# Designing a nanobody against an FAD-linked oxidoreductase

The target is an FAD-linked oxidoreductase from Actinomycetes.

Target sequence: MRFVEMEYAVPRAALVEALRELKSMIERSPLRVSFPVEVRTAPADDITLSTASGRDSAYIAVHLYKGTPMRRYFSAAEEIFTAHEGRPHWGKLHTRDAAYLAKAYPRFGEFTALRDRLDPDRLFANPYLRRVLGD

Starting nanobody, numbered sequentially along the chain: QVQLQESGGGLVQAGGSLRLSCAASGNTYSTYRMGWYRQAPGKEREFVAAILRSGSTTYADSVKGRFTISRDNAKNTVYLQMNSLKPEDTAVYYCASGSRTYWGQGTQVTVSS

Predicted complex (target, then binder):
Amino acid sequence: MRFVEMEYAVPRAALVEALRELKSMIERSPLRVSFPVEVRTAPADDITLSTASGRDSAYIAVHLYKGTPMRRYFSAAEEIFTAHEGRPHWGKLHTRDAAYLAKAYPRFGEFTALRDRLDPDRLFANPYLRRVLGD
Amino acid sequence: QVQLQESGGGLVQAGGSLRLSCAASGNTYSTYRMGWYRQAPGKEREFVAAILRSGSTTYADSVKGRFTISRDNAKNTVYLQMNSLKPEDTAVYYCASGSRTYWGQGTQVTVSS
């Protein structure tokens, strides 16, 4: 049995508001959301592309089984998370692009500047990296 | 639950200014994101501006450069400074908290020629 997961880090101060909105969205949804919503927290760090870079963070993870008509659920959840300065887990489902991520991560420009110096011809790019880092 | 009370609406001539206020009371965990929406007669409610507790702001293209959203976290109050008003800004302005979770009752803004 397989499932799809989305995880966002929001500022710790936004956690309760985001969870209440997520709960309300789930209650209105015709989908049977059977997997628990998972929450954890982490203190701020100073790592360039960390989801906790520069802010105390709370992580909210949502799941649906593969094959469930899941686009509306994940789109609605992602709207809630991004409305609260959410930063996606890059290894899980998300639809954010470089324009959003550059604003969401305070040190994003430092990373892309290093990439521009080290990989000017984009030899290590792929479609996903082009979406999240830009050209 | 949060309660939202708008004030500051009224009648103003085109080119004029108004400042709207929205005082929030109740659950402080529901006021991280606060914003303004507006609804003109016969139209859908549209986004105007939002501000996060962090101070980060977002504006609709139609109001950028003319409207400024701000907040006083100690008073749990959000402000919308509206300058260079146009007749097309005429609407009921609603304060909202969260991603459209709680709404005030609205305040009328009318911009005359």

All structures and effects on binding described here are computer predictions, not laboratory measurements.

Design 1. The replacement G98N, in the nanobody's CDR3 loop, is predicted to weaken binding sharply. In the starting design, which serves as the parent, G98 only grazes the target's E17 and E21. With asparagine there, the nanobody can no longer be placed reliably on the target. Glycine has no side chain and allows unusual backbone angles, so the loop may need either its small size or its flexibility.

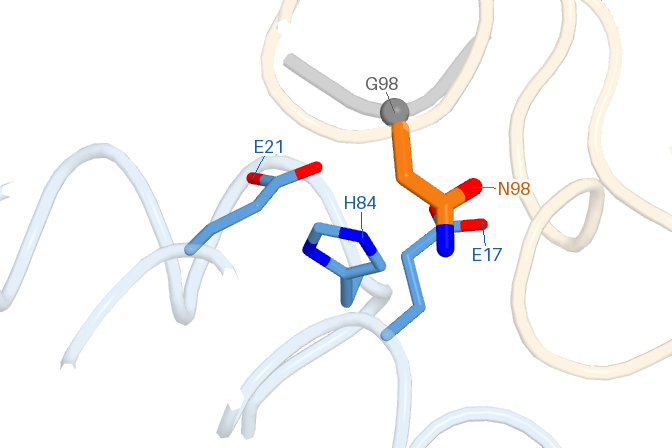
G98N overlaid on the parent's pose near target residues E17, E21 and H84, with the old residue in gray, the new side chain in orange and the target's residues in blue. In every panel, a dashed line is a polar contact in that particular model; only those that persist from model to model count as bonds in the text.

Design 2. T31H, in CDR1, scores above the parent and is carried forward. Both threonine and histidine hydrogen-bond to the target's E17 through their backbone, so the new ring adds no direct contact. The gain appears next door, where the binder's Y32 now rests against the target's H84. Histidine may help indirectly, by adjusting how the loop sits.

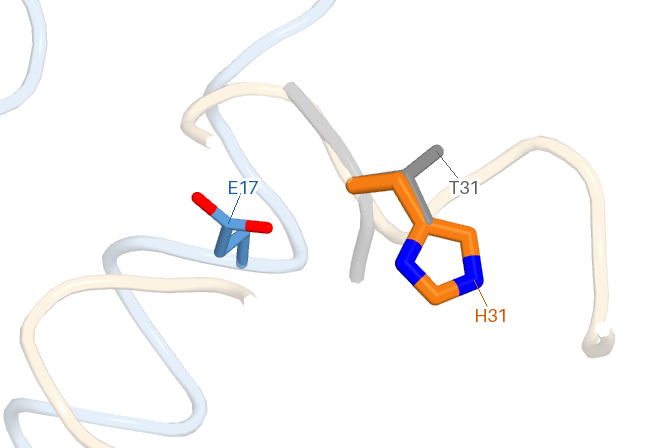
T31H beside the target's E17.

Design 3. In CDR2, L52I is predicted to be severely damaging. The parent's L52 lies against E85, in a loop of the target, whereas the isoleucine variant finds no convincing binding position. The two side chains are equally large and similarly hydrophobic, which points to shape as the cause. Isoleucine branches right beside the backbone, where it may crowd its neighbors.

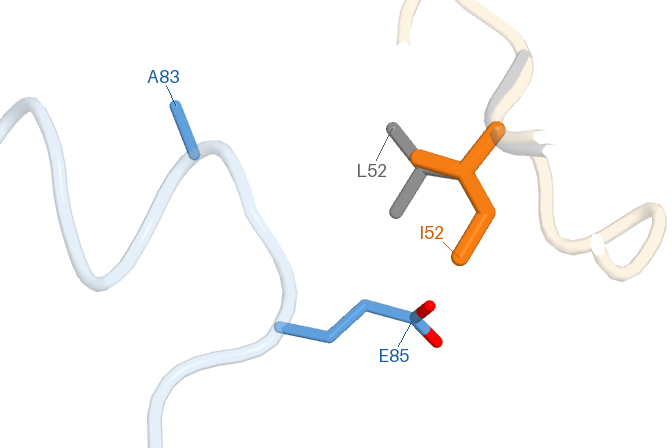
L52I superimposed on the parent's pose, with target residues A83 and E85.

Design 4. T101I scores far below the parent. In CDR3, T101 forms a hydrogen bond with E21 on a target helix, and after the replacement the arrangement of the complex becomes uncertain. Isoleucine keeps threonine's branched shape but has no hydroxyl, so it probably leaves the glutamate facing a greasy group where it had a polar partner.

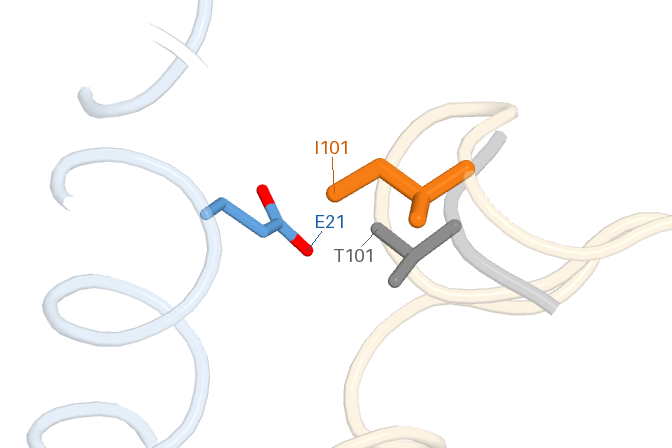
T101I next to the target's E21.

Design 5. L52M is predicted to strengthen binding, and the parent now carries T31H+L52M. Methionine leans on the target's E85 as leucine does, but the surrounding contacts change. The binder's R33 gains a hydrogen bond to the backbone of the target's A83, and the binder's S56 gains one to E85, while Y32 gives up its contact with the target's H84. A flexible, unbranched side chain may let these neighbors settle more closely, which would also fit the poor result with isoleucine.

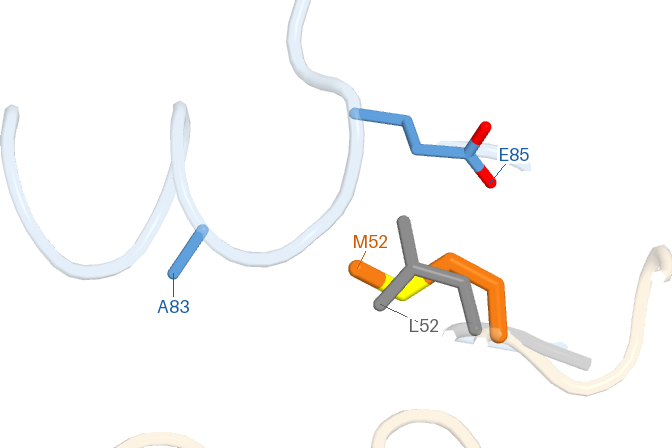
L52M with the target's A83 and E85.

Design 6. A large drop in binding strength is predicted for S99Y. The parent's S99, in CDR3, holds the target's E21 through both its backbone and its side chain, and the tyrosine variant has no dependable docked position. Tyrosine also has a hydroxyl, but carries it much farther from the backbone. The short bond to E21 is probably lost, with nothing in this design making up for it.

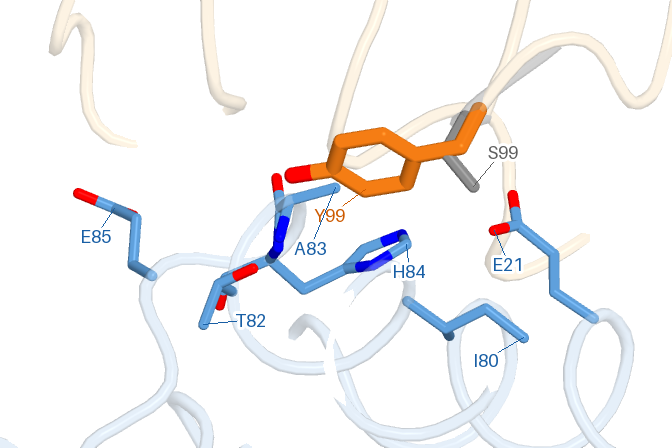
S99Y laid over the parent's pose, among target residues including E21, I80, A83 and H84.

Design 7. Y29W, in CDR1, is predicted to be tolerated, scoring about level with the parent. Tryptophan keeps tyrosine's contact with the target's V16, and its larger ring system also reaches the target's R20. Meanwhile, the binder's Y32 stops packing against the target's E17. The gain and the loss may cancel, and the replacement is not kept.

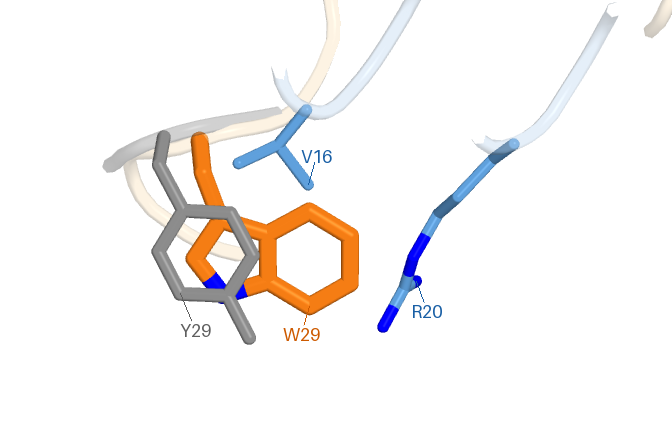
Y29W alongside target residues V16 and R20.

Design 8. With S54Y, the nanobody scores far below the parent. S54 is one of the CDR2 serines that hydrogen-bond to the target's E85, and no trustworthy complex emerges once it is replaced. The likely problem is reach: where a serine hydroxyl already meets the carboxylate, a tyrosine would overshoot and need extra room for its ring.

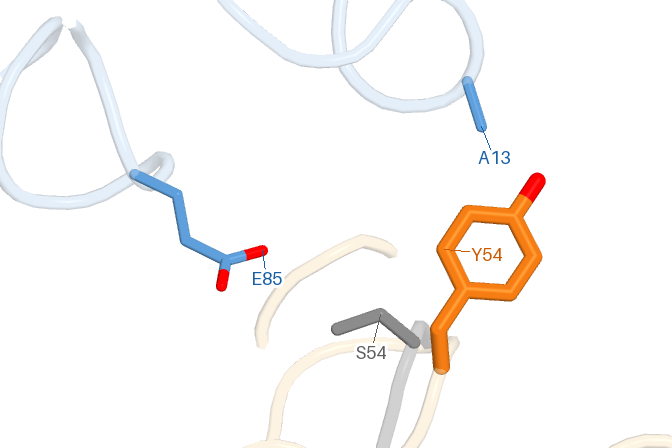
S54Y placed on the parent's pose, with the target's A13 and E85.

Design 9. Y29W+G98S is predicted to be highly damaging. In the parent, Y29 touches the target's V16 and G98 lies at the fringe of its E17 and E21, but the double variant cannot be positioned with any certainty. Since Y29W alone is tolerated in this same parent, suspicion falls on G98S or on the combination. Together with design 1, this suggests that even a small side chain is unwelcome at position 98.

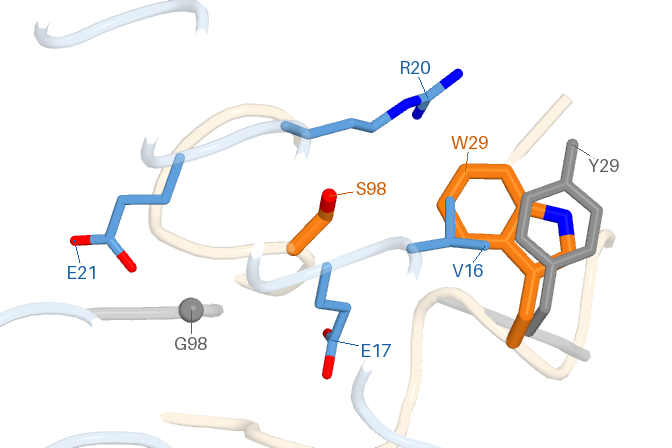
Y29W+G98S with target residues V16, E17, R20 and E21.

Design 10. R33L, in CDR1, is predicted to weaken binding greatly. R33 links two parts of the target: its backbone bonds to E17, while its side chain lies along A83 and bonds to that residue's backbone. The leucine variant yields no clear binding mode. Leucine could in principle keep the bond to E17, but its side chain is shorter, cannot donate a hydrogen bond and lacks a positive charge that probably suits this acidic surface.

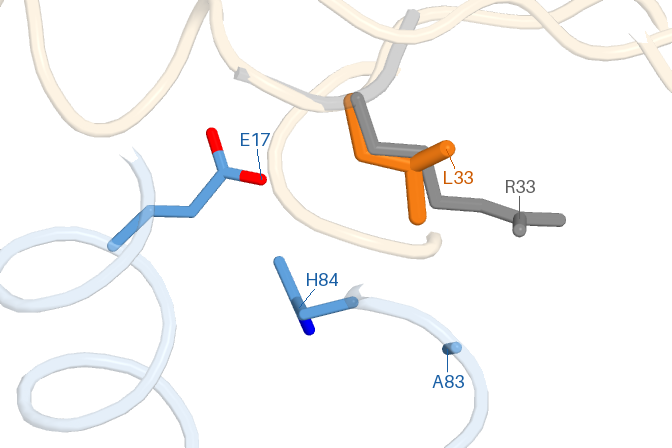
R33L overlaid on the parent's pose near the target's E17, A83 and H84.

Design 11. Y29F scores far below the parent. Phenylalanine loses the contact with the target's V16 and merely brushes its E17. The effect spreads along CDR1, as H31 loses its backbone hydrogen bond to E17 and Y32 no longer packs against that residue. Tyrosine and the tolerated tryptophan both have a polar group on the ring, which might help orient the loop, but the contacts show no target partner for the missing hydroxyl.

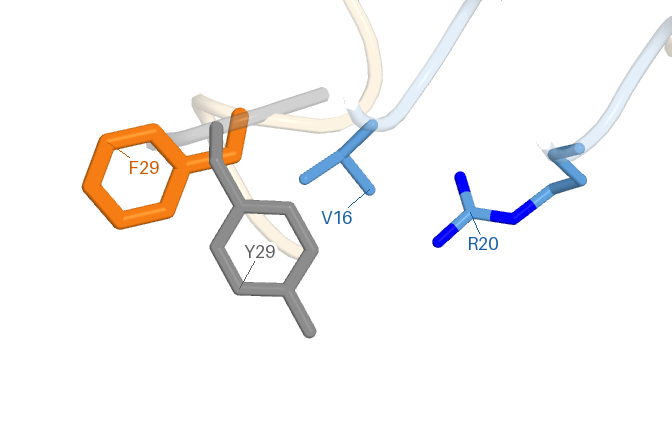
Y29F shown with the target's V16 and R20.

Design 12. The replacement Y32F is predicted to be very damaging. The parent's Y32 sits against the target's P11, A13, A14 and E17, bonds to E17 through its backbone and also hydrogen-bonds to E85. Phenylalanine preserves the ring, yet the nanobody no longer docks convincingly. Only the hydroxyl has gone, so its link to E85 is probably an important anchor.

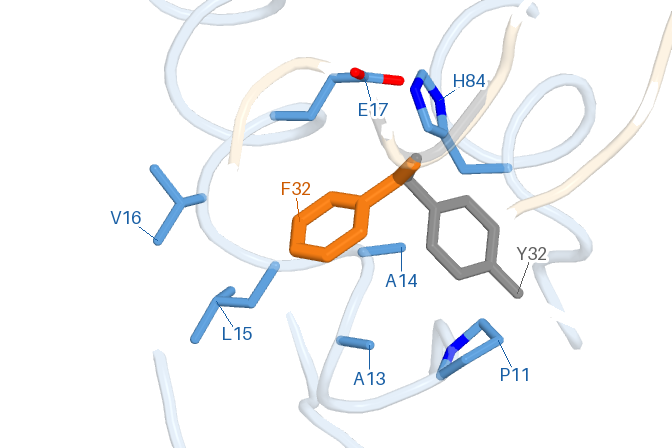
Y32F superimposed on the parent's pose, with target residues including P11, A13, A14 and E17.

Design 13. S99M is predicted to weaken binding substantially. It removes the serine hydroxyl that bonds to the target's E21, and the nanobody's placement becomes unreliable. Methionine is flexible but offers a carboxylate no hydrogen bond donor. As in design 6, giving up the serine with no other change appears costly.

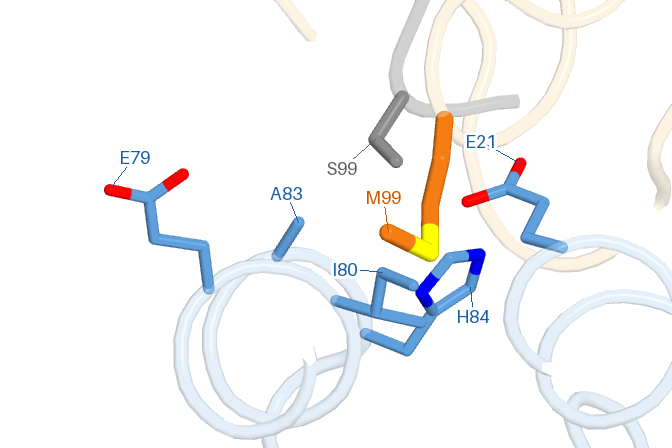
S99M on the parent's pose, with the target's E21, E79, I80, A83 and H84.

Design 14. G98N, this time on the T31H+L52M parent, again scores far below it. Glycine still makes only glancing contact with the target's E17 and E21, and asparagine again leaves the complex poorly defined. The changes in CDR1 and CDR2 do not seem to relieve the constraint on CDR3. A residue can matter even when it hardly meets the target.

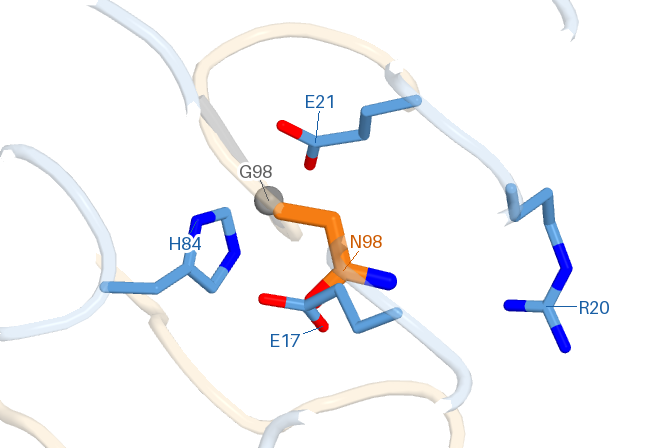
G98N laid over the parent's pose beside target residues E17, R20, E21 and H84.

Design 15. T58D+S99Y is predicted to be advantageous, and both replacements join the parent. In CDR2, T58 has no lasting contact with the target, whereas D58 forms a salt bridge with the target's K103. Y99 keeps the backbone bond to E21 and trades serine's side-chain bond for one to the target's E79, laying its ring against helical residues E79, I80 and A83. The binder's Y32 loses its packing against E17. S99Y alone scores far below the same parent in design 6, so T58D makes the difference when tyrosine is present, perhaps by steadying an orientation in which the ring fits. What T58D would do alone is unknown.

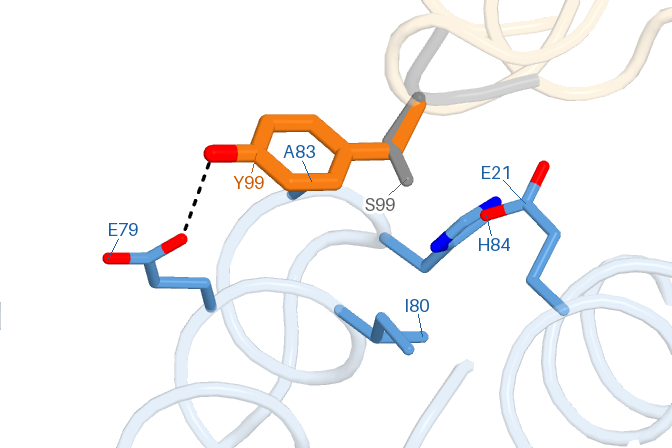
The S99Y replacement of T58D+S99Y, with target residues E21, E79, I80, A83 and H84.

Design 16. Y32N scores far below the new parent. Asparagine gives up tyrosine's contacts with the target's P11, A13, A14, E17 and E85, instead touching and hydrogen-bonding to H84, and the nanobody shifts. The binder's Y29 moves onto A13, A14 and E17, partly filling the vacated site. However, H31 and R33 lose their backbone bonds to E17, and R33 loses its bond to A83. Y32 thus appears to keep the rest of CDR1 aligned with the target.

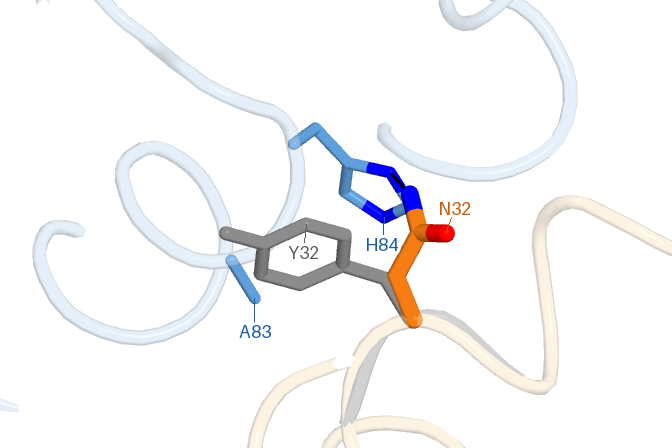
Y32N near the target's A83 and H84, with the parent overlaid on the new pose.

Design 17. T101N is predicted to weaken binding severely. The parent's T101 still bonds to the target's E21, and the asparagine variant has no well-supported position on the target. Asparagine can donate hydrogen bonds, so polarity alone seems insufficient. With isoleucine also faring badly, the site probably needs threonine's particular combination of shape and a hydroxyl close to the backbone.

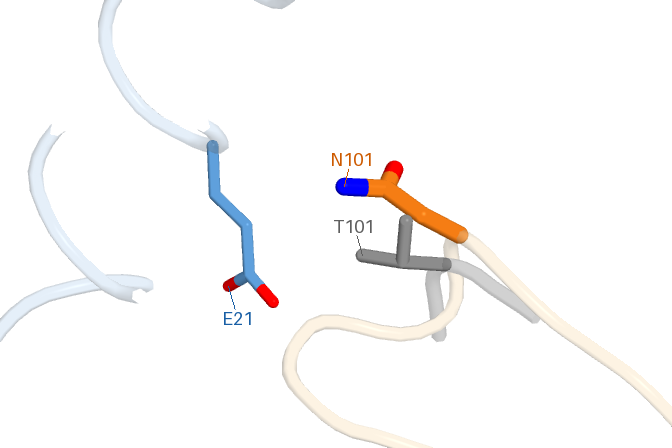
T101N placed on the parent's pose next to the target's E21.

Design 18. Y32R+S56R is predicted to be strongly damaging. Both original residues hydrogen-bond to the target's E85, and Y32 also covers its P11, A13 and A14. Arginines might seem a natural match for a glutamate-rich surface, but no credible complex results. The other replacements of Y32 suggest that losing the tyrosine could be explanation enough, and the effect of S56R cannot be separated out.

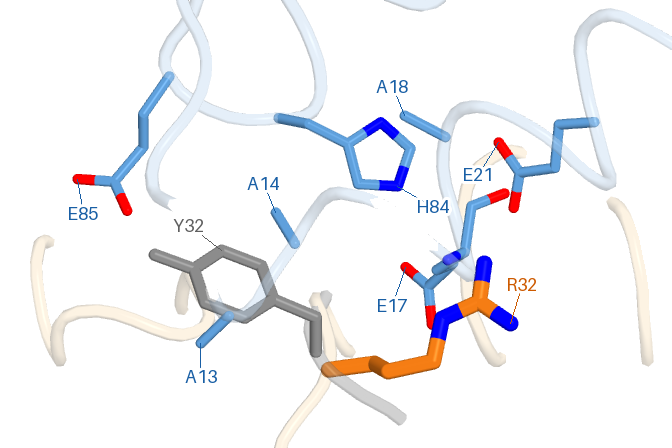
The Y32R replacement of Y32R+S56R on the parent's pose, with target residues including A13, A14, E17 and E85.

The best design overall is design 15, which carries T31H+L52M+T58D+S99Y. It scores far above the starting nanobody, and its interface is predicted with confidence.

Final sequence: QVQLQESGGGLVQAGGSLRLSCAASGNTYSHYRMGWYRQAPGKEREFVAAIMRSGSTDYADSVKGRFTISRDNAKNTVYLQMNSLKPEDTAVYYCASGYRTYWGQGTQVTVSS

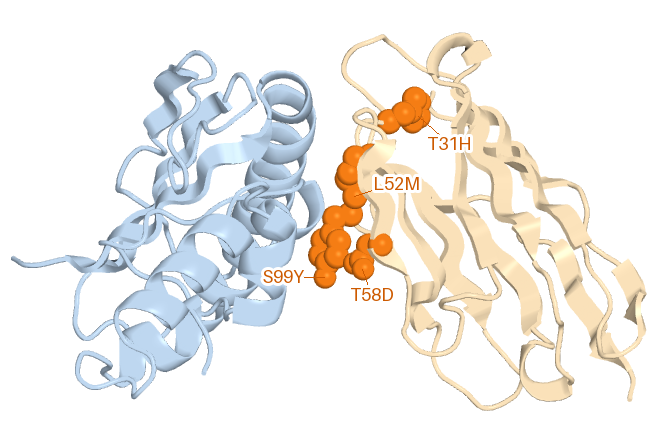
The whole final complex, with the target in pale blue, the binder in pale orange and the side chains that differ from the start as orange spheres.

Against this target, the predictions favor a binder that places hydrogen bonds precisely on the glutamates E17, E21 and E85 and covers the small nonpolar patches beside them. In CDR1, that means tyrosine at 32, with its ring on the target's P11, A13 and A14 and its hydroxyl at E85, and arginine at 33 to reach A83. Histidine is preferred to threonine at 31, and the backbone of positions 31 to 33 holds E17. Position 29 accepts tyrosine or tryptophan against the target's V16.

In CDR2, the favored arrangement surrounds the target's E85 with an unbranched methionine at 52 and serines at 54 and 56. In CDR3, it keeps glycine at 98 and threonine at 101, near the target's E21. Tyrosine at 99 extends the interface onto the target's E79, I80 and A83, but is favored here only alongside the aspartate at 58 that pairs with K103.

The predictions argue against adding a side chain at binder position 98, putting isoleucine at 52 or a bulky ring at 54, enlarging 99 on its own, and removing the hydroxyls at 29, 32 or 101. They also warn against trading R33 for leucine, or expecting extra positive charge to make up for the loss of Y32.